The starting design is an 83-residue minibinder that lays its first helix against the cyclin N-terminal domain of PHO85 cyclin-1 from Saccharomyces cerevisiae.

Target sequence: DIIKFLTDTTLRVVPSSNYPTPPGSPGEKHLTRLPSLMTFITRLVRYTNVYTPTLLTAACYLNKLKRILPRDATGLPSTIHRIFLACLILSAKFHNDSSPLNKHWARYTDGLFTLEDINLMERQLLQLLNWDLR

Starting binder: SEIEEVVEALRMAIAPLFLQDFYGPSRERFERYLRIVASFLGVDPSEVDPREVIFDLEPSPDGSRPVRIIIRQGGRVLASRRV

Predicted starting complex, target first:
């Protein structure tokens, strides 16, 4: 099951997010509306109808990111959603000149991430991957 | 070289920002790398808010290397330096 594969792959990038978030952080609002990672991935794959090669390339980016990040990395509860979405967006753009625009991706997240969030996460991921999407 | 060190420090500072991981050891790592980047750009690290700061590397037109390091915060450019 490719959805389960992607879910497990993403969870390995940041194994735990059990640390409390400080009050008033950017992620505080997301805590009350946060779907499970599997549900989030399922929705994105179904709404965007991306091809299997796009999903496999996203997994490659997840594995690259895992090798780059510190082993004790953690984040907000929404960090794993952010990581998957950023990898999927870059993969879709690599495979398809007609891939959705960032404003479309924002809409597909049902309000979890704004357009500004998506623009930022995409730029940050490109910088972390050293612009090497192959 | 100094530029390679700064670019690597910038990437290491971006990781906790991307993860939104400012709790515990990741905050200390961010602050350590921030000092390197800020010194290169002539920015006081105490003026940088990790919840608002955006670090950016502008690539060359062909994407093969960085040509500019930029620190932005609150819609302002705090510093920009060609490399």

Every structure and every effect on binding described here comes from computation, not from measurement.

Binder Phe18 sits in a largely hydrophobic pocket formed by target Leu65, Ile83, Ala86, Met121, Gln124, Leu125 and Leu128. Beside it, binder Leu19 rests against target Leu69, Thr79 and Ile83, and binder Ile14 against target Gln124, Gln127 and Leu128. In the loop after the helix, binder Gln20 and Asp21 reach target Leu76 and Thr74, respectively. Salt bridges join binder Arg29 to target Asp72 and binder Asp56 to target Arg123. Each variant is built on the best design so far, called the reference, and compared with it.

D21N swaps an acid for an amide where binder Asp21 touches target Thr74 and hydrogen-bonds to its backbone. Predicted affinity is essentially unchanged, and the starting design remains the reference. Asn21 keeps that bond, adds another to Thr74 and reaches target Tyr19 and Gly75. The binder also shifts, and its Ile14 leaves target Gln124 and Gln127, so gains and losses may cancel.

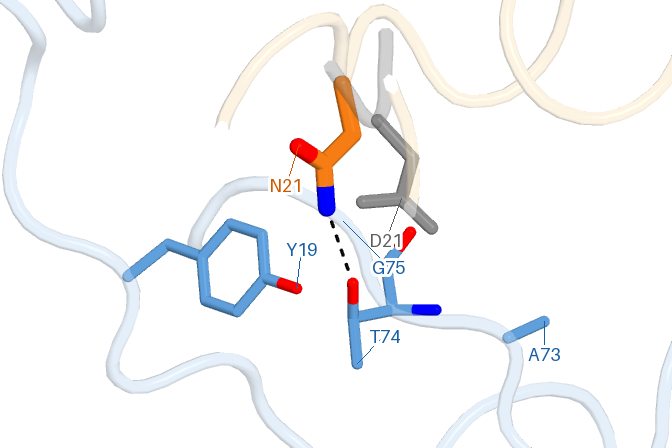
D21N beside target Tyr19, Ala73, Thr74 and Gly75, with the old side chain gray, the new one orange and target residues blue. In every panel, a dashed line is a polar contact in that particular model; the text counts only contacts that most of the models share.

A15I/L57F changes two lightly engaged binder positions. Ala15, on the first helix, grazes target Leu69 and Leu128, while Leu57, on the first strand, grazes target Arg123, Gln127 and Trp131. Predicted affinity rises slightly, and this variant becomes the reference. In a shifted pose, Ile15 fits against target Leu69 and Pro70, and Phe57 meets target Trp131, as do binder Leu10 and Arg11. The larger side chains probably cover more nonpolar surface, though neither edit can be credited alone.

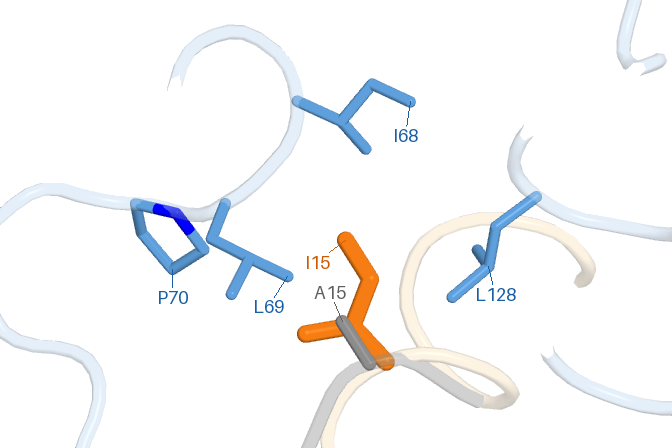
A15I with target Ile68, Leu69, Pro70 and Leu128.

In I3V/A13L/P16F/D56E, the first three edits fall on the binder's first helix, at positions without lasting target contact, and the fourth lengthens the acid paired with target Arg123. Predicted affinity is far higher, so all four are carried forward. Glu56 keeps the salt bridge and leans on target Gln127, while the three new helix residues still make no stable contact. Backbone hydrogen bonds appear from binder Leu17, Phe18 and Phe57 to target Gln124, Arg82 and Gln127, respectively. The edited residues' own contacts do not explain so large a gain. Removing a proline may let the helix settle better, but that edit is not isolated.

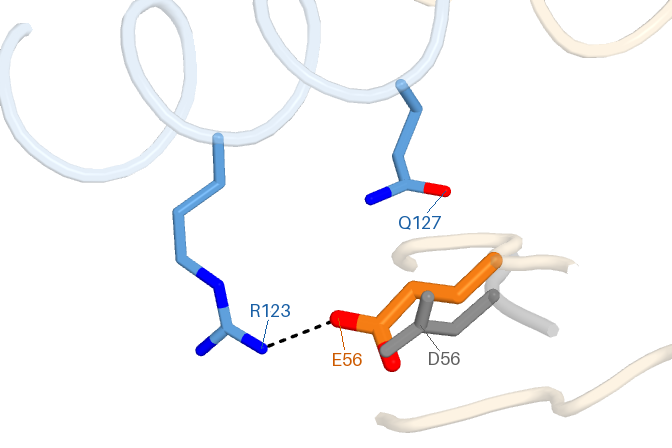
D56E with target Arg123 and Gln127.

F18L puts a smaller, aliphatic side chain in place of the binder ring that occupies the hydrophobic pocket. Predicted affinity holds about level, and the reference keeps Phe18. Leu18 still touches target Leu65, Gln124, Leu125 and Leu128 but no longer reaches Ile83 or Ala86. Apparently leucine fills enough of the pocket that an aromatic ring is optional.

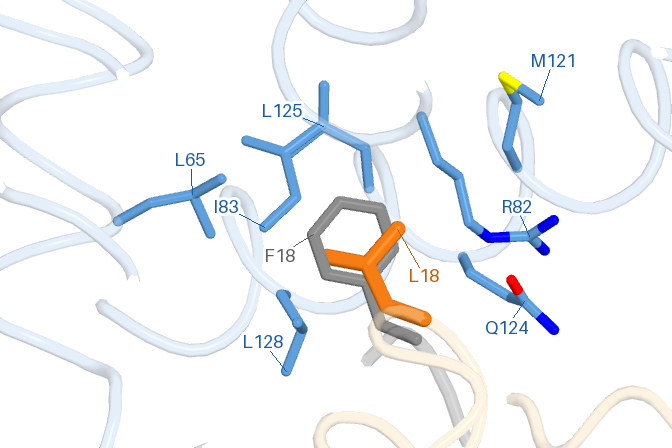
F18L among target Leu65, Arg82, Ile83, Met121, Gln124, Leu125 and Leu128.

F18N/G24I gives the same pocket an amide and adds a branched side chain at binder Gly24, a loop residue with no persistent target contact. Predicted affinity falls sharply, and both edits are dropped. The binder cannot be placed reliably, so no new contacts can be read. A likely cause is the cost of burying polar asparagine where both phenylalanine and leucine are accommodated, although the loss of a flexible glycine may contribute.

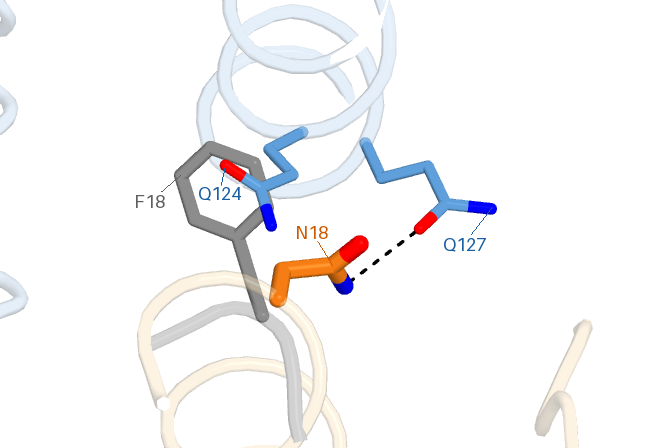
F18N near target Gln124 and Gln127, with the old binder superimposed on the new pose.

G24S/E52D alters two binder loop residues, the unengaged Gly24 and Glu52, which only brushes target Leu120. There is no appreciable change in predicted affinity, and the reference stands. Ser24 skims target Thr21, Pro22 and Ser25, and Asp52 stays marginal. Binder Glu56 loses its salt bridge to target Arg123 while other contacts form, which suggests that this bridge is dispensable or readily compensated.

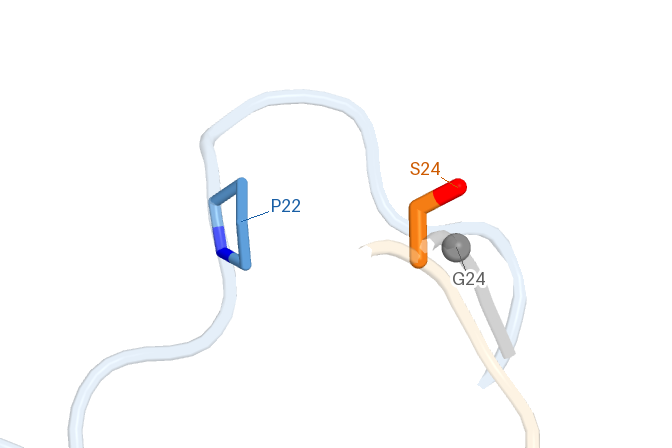
G24S next to target Pro22.

Y23E places an acid at binder Tyr23, a loop residue lying against target Ser25, Pro26 and Leu76. Predicted affinity is lower, so the tyrosine stays. Glu23 finds no lasting partner. Proline and leucine offer nonpolar surfaces that a broad ring can cover, and a charged, well-hydrated side chain is probably a poor substitute.

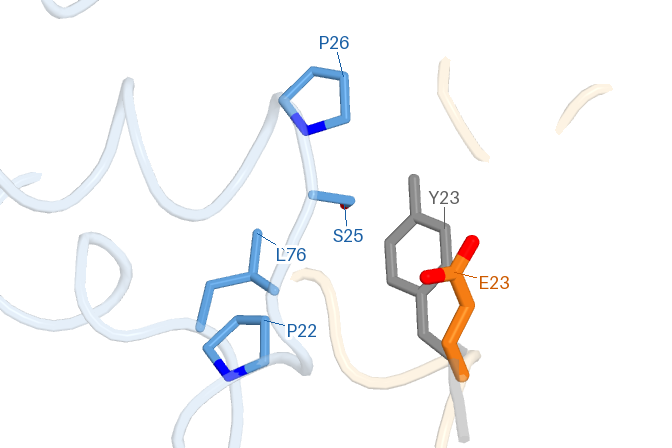
Y23E with target Pro22, Ser25, Pro26 and Leu76.

L17N/Q20E/R51D/F57Y edits four contacting binder residues. Leu17 has a backbone hydrogen bond to target Gln124, Gln20 touches target Leu76 and Arg82, and Arg51 touches target Pro26. Phe57 meets target Asn130 and Trp131 and has a backbone bond to Gln127. Predicted affinity stays about the same, and none of the edits is kept. Asn17 hydrogen-bonds to target Gln124, Glu20 forms a salt bridge with target Arg82, and Tyr57 bonds to the backbone of target Gln127, while Asp51 disengages. The new polar interactions may only repay the lost contacts and the cost of shedding water.

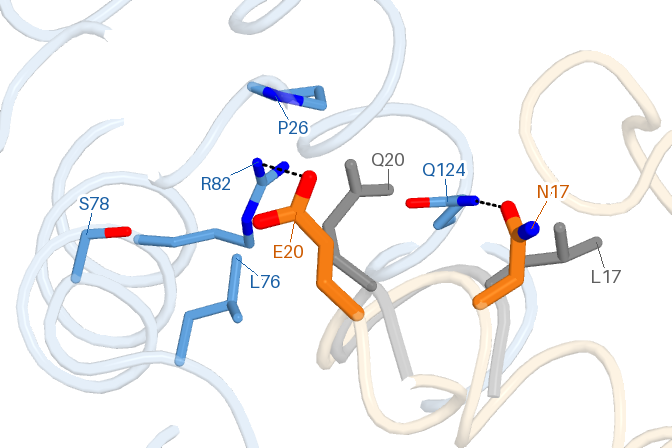
Q20E and L17N with target Pro26, Leu76, Ser78, Arg82 and Gln124.

L17Q changes only binder Leu17, the helix residue whose link to the target is its backbone bond to Gln124. The result is a slightly higher predicted affinity and a new reference. Gln17 both hydrogen-bonds to target Gln124 and lies against it. Nearby, binder Ile14, Phe16 and Phe18 gain contacts with target Gln124, Pro70 and Met121, respectively. A long amide plausibly suits this polar rim of the pocket.

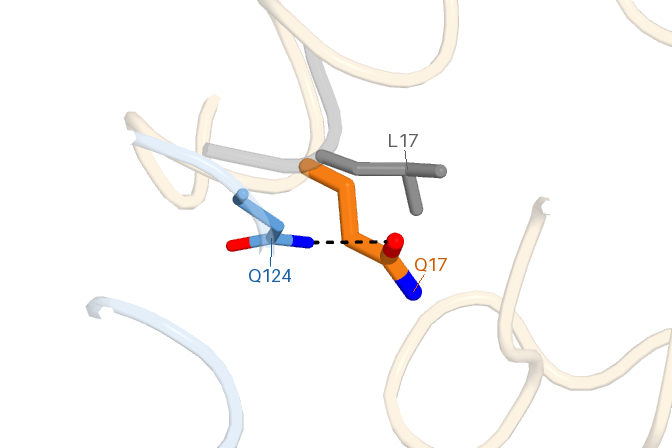
L17Q beside target Gln124.

Q17L/D21A/R29E/I69V replaces three polar binder residues: Gln17, the partner of target Gln124; Asp21, now hydrogen-bonded to target Thr74 and Gly75; and Arg29, which reaches from the second helix to target Asp72. Binder Ile69, on the second strand, has no regular target contact. Predicted affinity falls, and the variant is set aside. Leu17 and Ala21 retain only glancing contact, and neither Glu29 nor Val69 engages the target. Turning a salt bridge into a pair of acids is a plausible cause, but this variant cannot separate that from the lost hydrogen bonds.

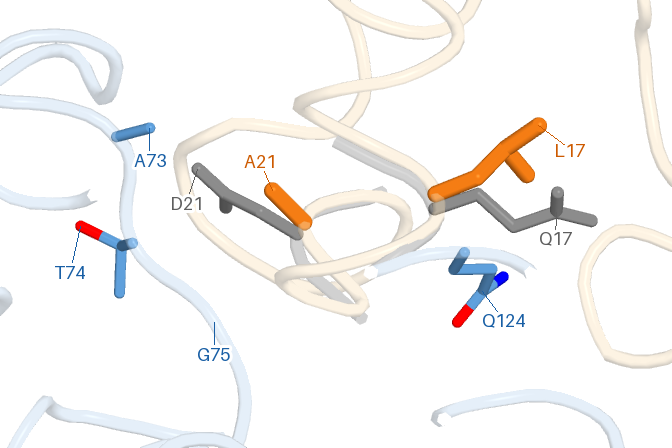
D21A and Q17L with target Ala73, Thr74, Gly75 and Gln124.

Q17Y/L19V changes the residues on either side of binder Phe18. Gln17 bonds to target Gln124, and Leu19 nestles among target Leu69, Thr79 and Ile83. Predicted affinity is far lower, and the reference is retained. Tyr17 lies against target Leu120 and gives up the hydrogen bond, while Val19 keeps target Leu69 and Thr79 but falls short of Ile83. Valine is shorter and less favorable in a helix than leucine, and tyrosine may be too bulky for the rim. Either edit, or both, could be responsible.

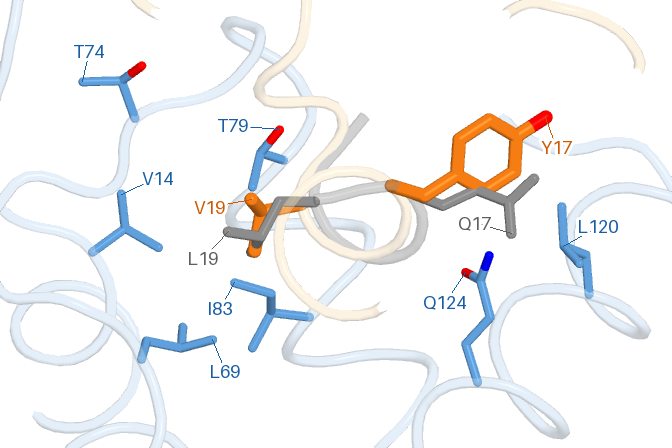
L19V and Q17Y with target Val14, Leu69, Thr74, Thr79, Ile83, Leu120 and Gln124.

V7I/Q17L/D21A/E47D again replaces the binder side chains bonded to target Gln124, Thr74 and Gly75. It also changes binder Val7, a helix residue just touching target Trp131, and binder Glu47, a loop residue with no settled contact. Predicted affinity hardly moves, and nothing is carried forward. Leu17 and Ala21 make only faint contact, Asp47 remains unengaged, and Ile7 settles against target Trp131, perhaps offsetting a small loss. Since Q17L/D21A is tolerated here, R29E becomes the likelier cause of the decline with Q17L/D21A/R29E/I69V, though I69V is not excluded.

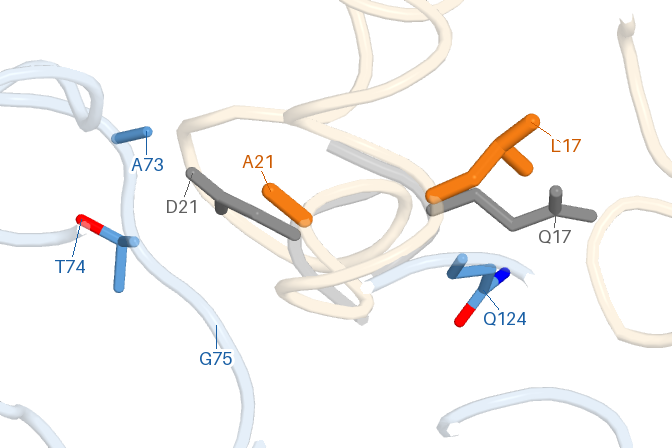
D21A and Q17L alongside target Ala73, Thr74, Gly75 and Gln124.

V7I/Q20G/D21S/Y23E combines the same edit near target Trp131 with three in the binder loop. There, Gln20 touches target Leu76 and Arg82, Asp21 bonds to target Thr74 and Gly75, and Tyr23 covers target Pro22, Gly24, Ser25, Pro26 and Leu76. This variant has lower predicted affinity and is not kept. Ser21 preserves a bond to the backbone of target Thr74, but Ile7, Gly20 and Glu23 scarcely reach the target. The decline agrees with that of Y23E alone, and glycine may also loosen the loop.

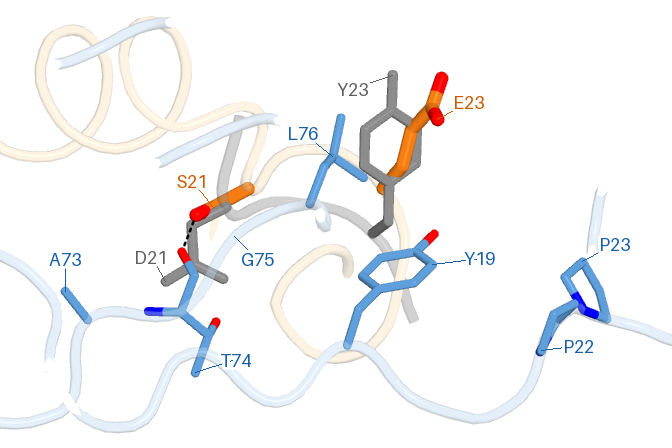
Y23E and D21S with target Tyr19, Pro22, Pro23, Ala73, Thr74, Gly75 and Leu76.

D21A by itself trims away the binder carboxylate that hydrogen-bonds to target Thr74 and Gly75. Predicted affinity is about equal to that of the reference, which keeps Asp21. Ala21 only brushes target Ala73, Thr74 and Gly75. With asparagine also tolerated earlier, the aspartate seems to offer little net benefit, perhaps because water satisfies this target loop about as well.

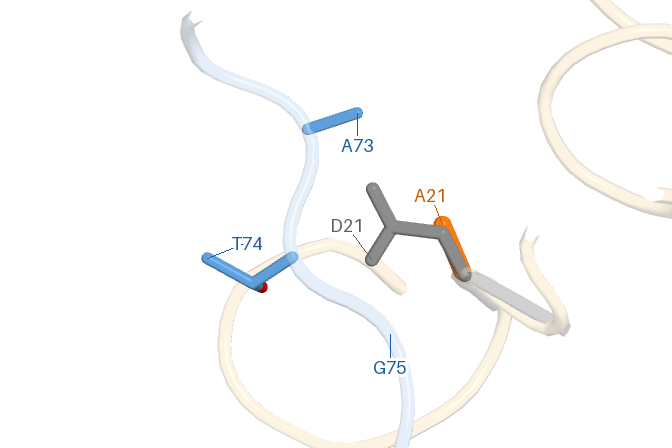
D21A with target Ala73, Thr74 and Gly75.

S64G removes the side chain of binder Ser64, a loop residue in slight contact with target Leu133 and Arg134. Predicted affinity shows no clear change, and the edit is not adopted. Gly64 grazes target Asp132, and the position is probably too peripheral for this change to matter.

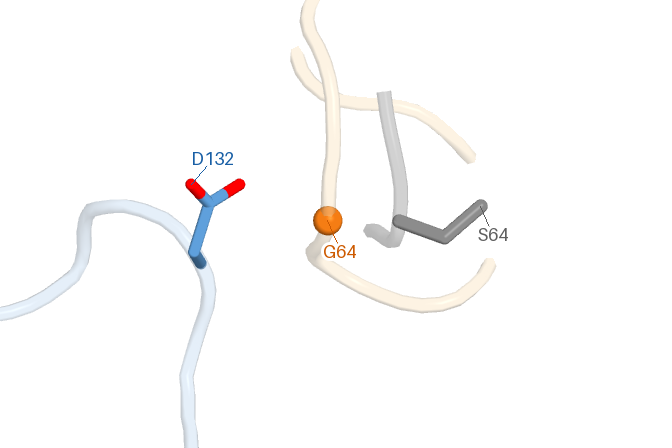
S64G near target Asp132.

The best design overall is the reference established by L17Q. It carries I3V/A13L/A15I/P16F/L17Q/D56E/L57F, its interface is modelled with confidence, and its predicted affinity is far higher than that of the starting design.

Final binder: SEVEEVVEALRMLIIFQFLQDFYGPSRERFERYLRIVASFLGVDPSEVDPREVIFEFEPSPDGSRPVRIIIRQGGRVLASRRV

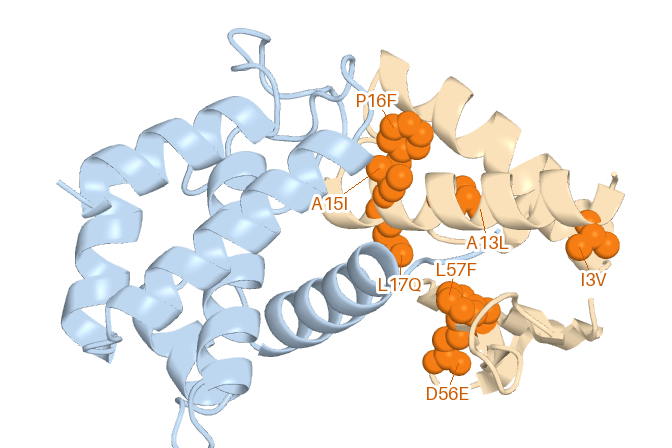
The whole final complex, with the target pale blue, the binder pale orange and the side chains that differ from the start as orange spheres.

Against this target, the predictions favor a helix with a continuous hydrophobic face. Binder position 18 fills the central pocket with phenylalanine or leucine, and binder Leu19 reaches target Ile83. Binder Ile14 and Ile15 extend the face over target Leu128, Leu69 and Pro70, while binder Leu10, Arg11 and Phe57 gather around target Trp131. The largest predicted gain belongs jointly to I3V/A13L/P16F/D56E, possibly through a more regular helix, so those edits are best kept together.

Around this core, the predictions favor tyrosine over glutamate at binder position 23, against the target's proline-rich loop, and slightly favor glutamine at binder position 17, opposite target Gln124. Less directly, they support keeping binder Arg29 opposite target Asp72. Binder positions 21 and 64 tolerate the single edits tried, and extra polar contacts do not reliably raise predicted affinity. The changes to avoid are Y23E and, on evidence from combined edits only, a polar residue at binder position 18, an acid at 29, and a bulky ring at 17 together with a shortened side chain at 19.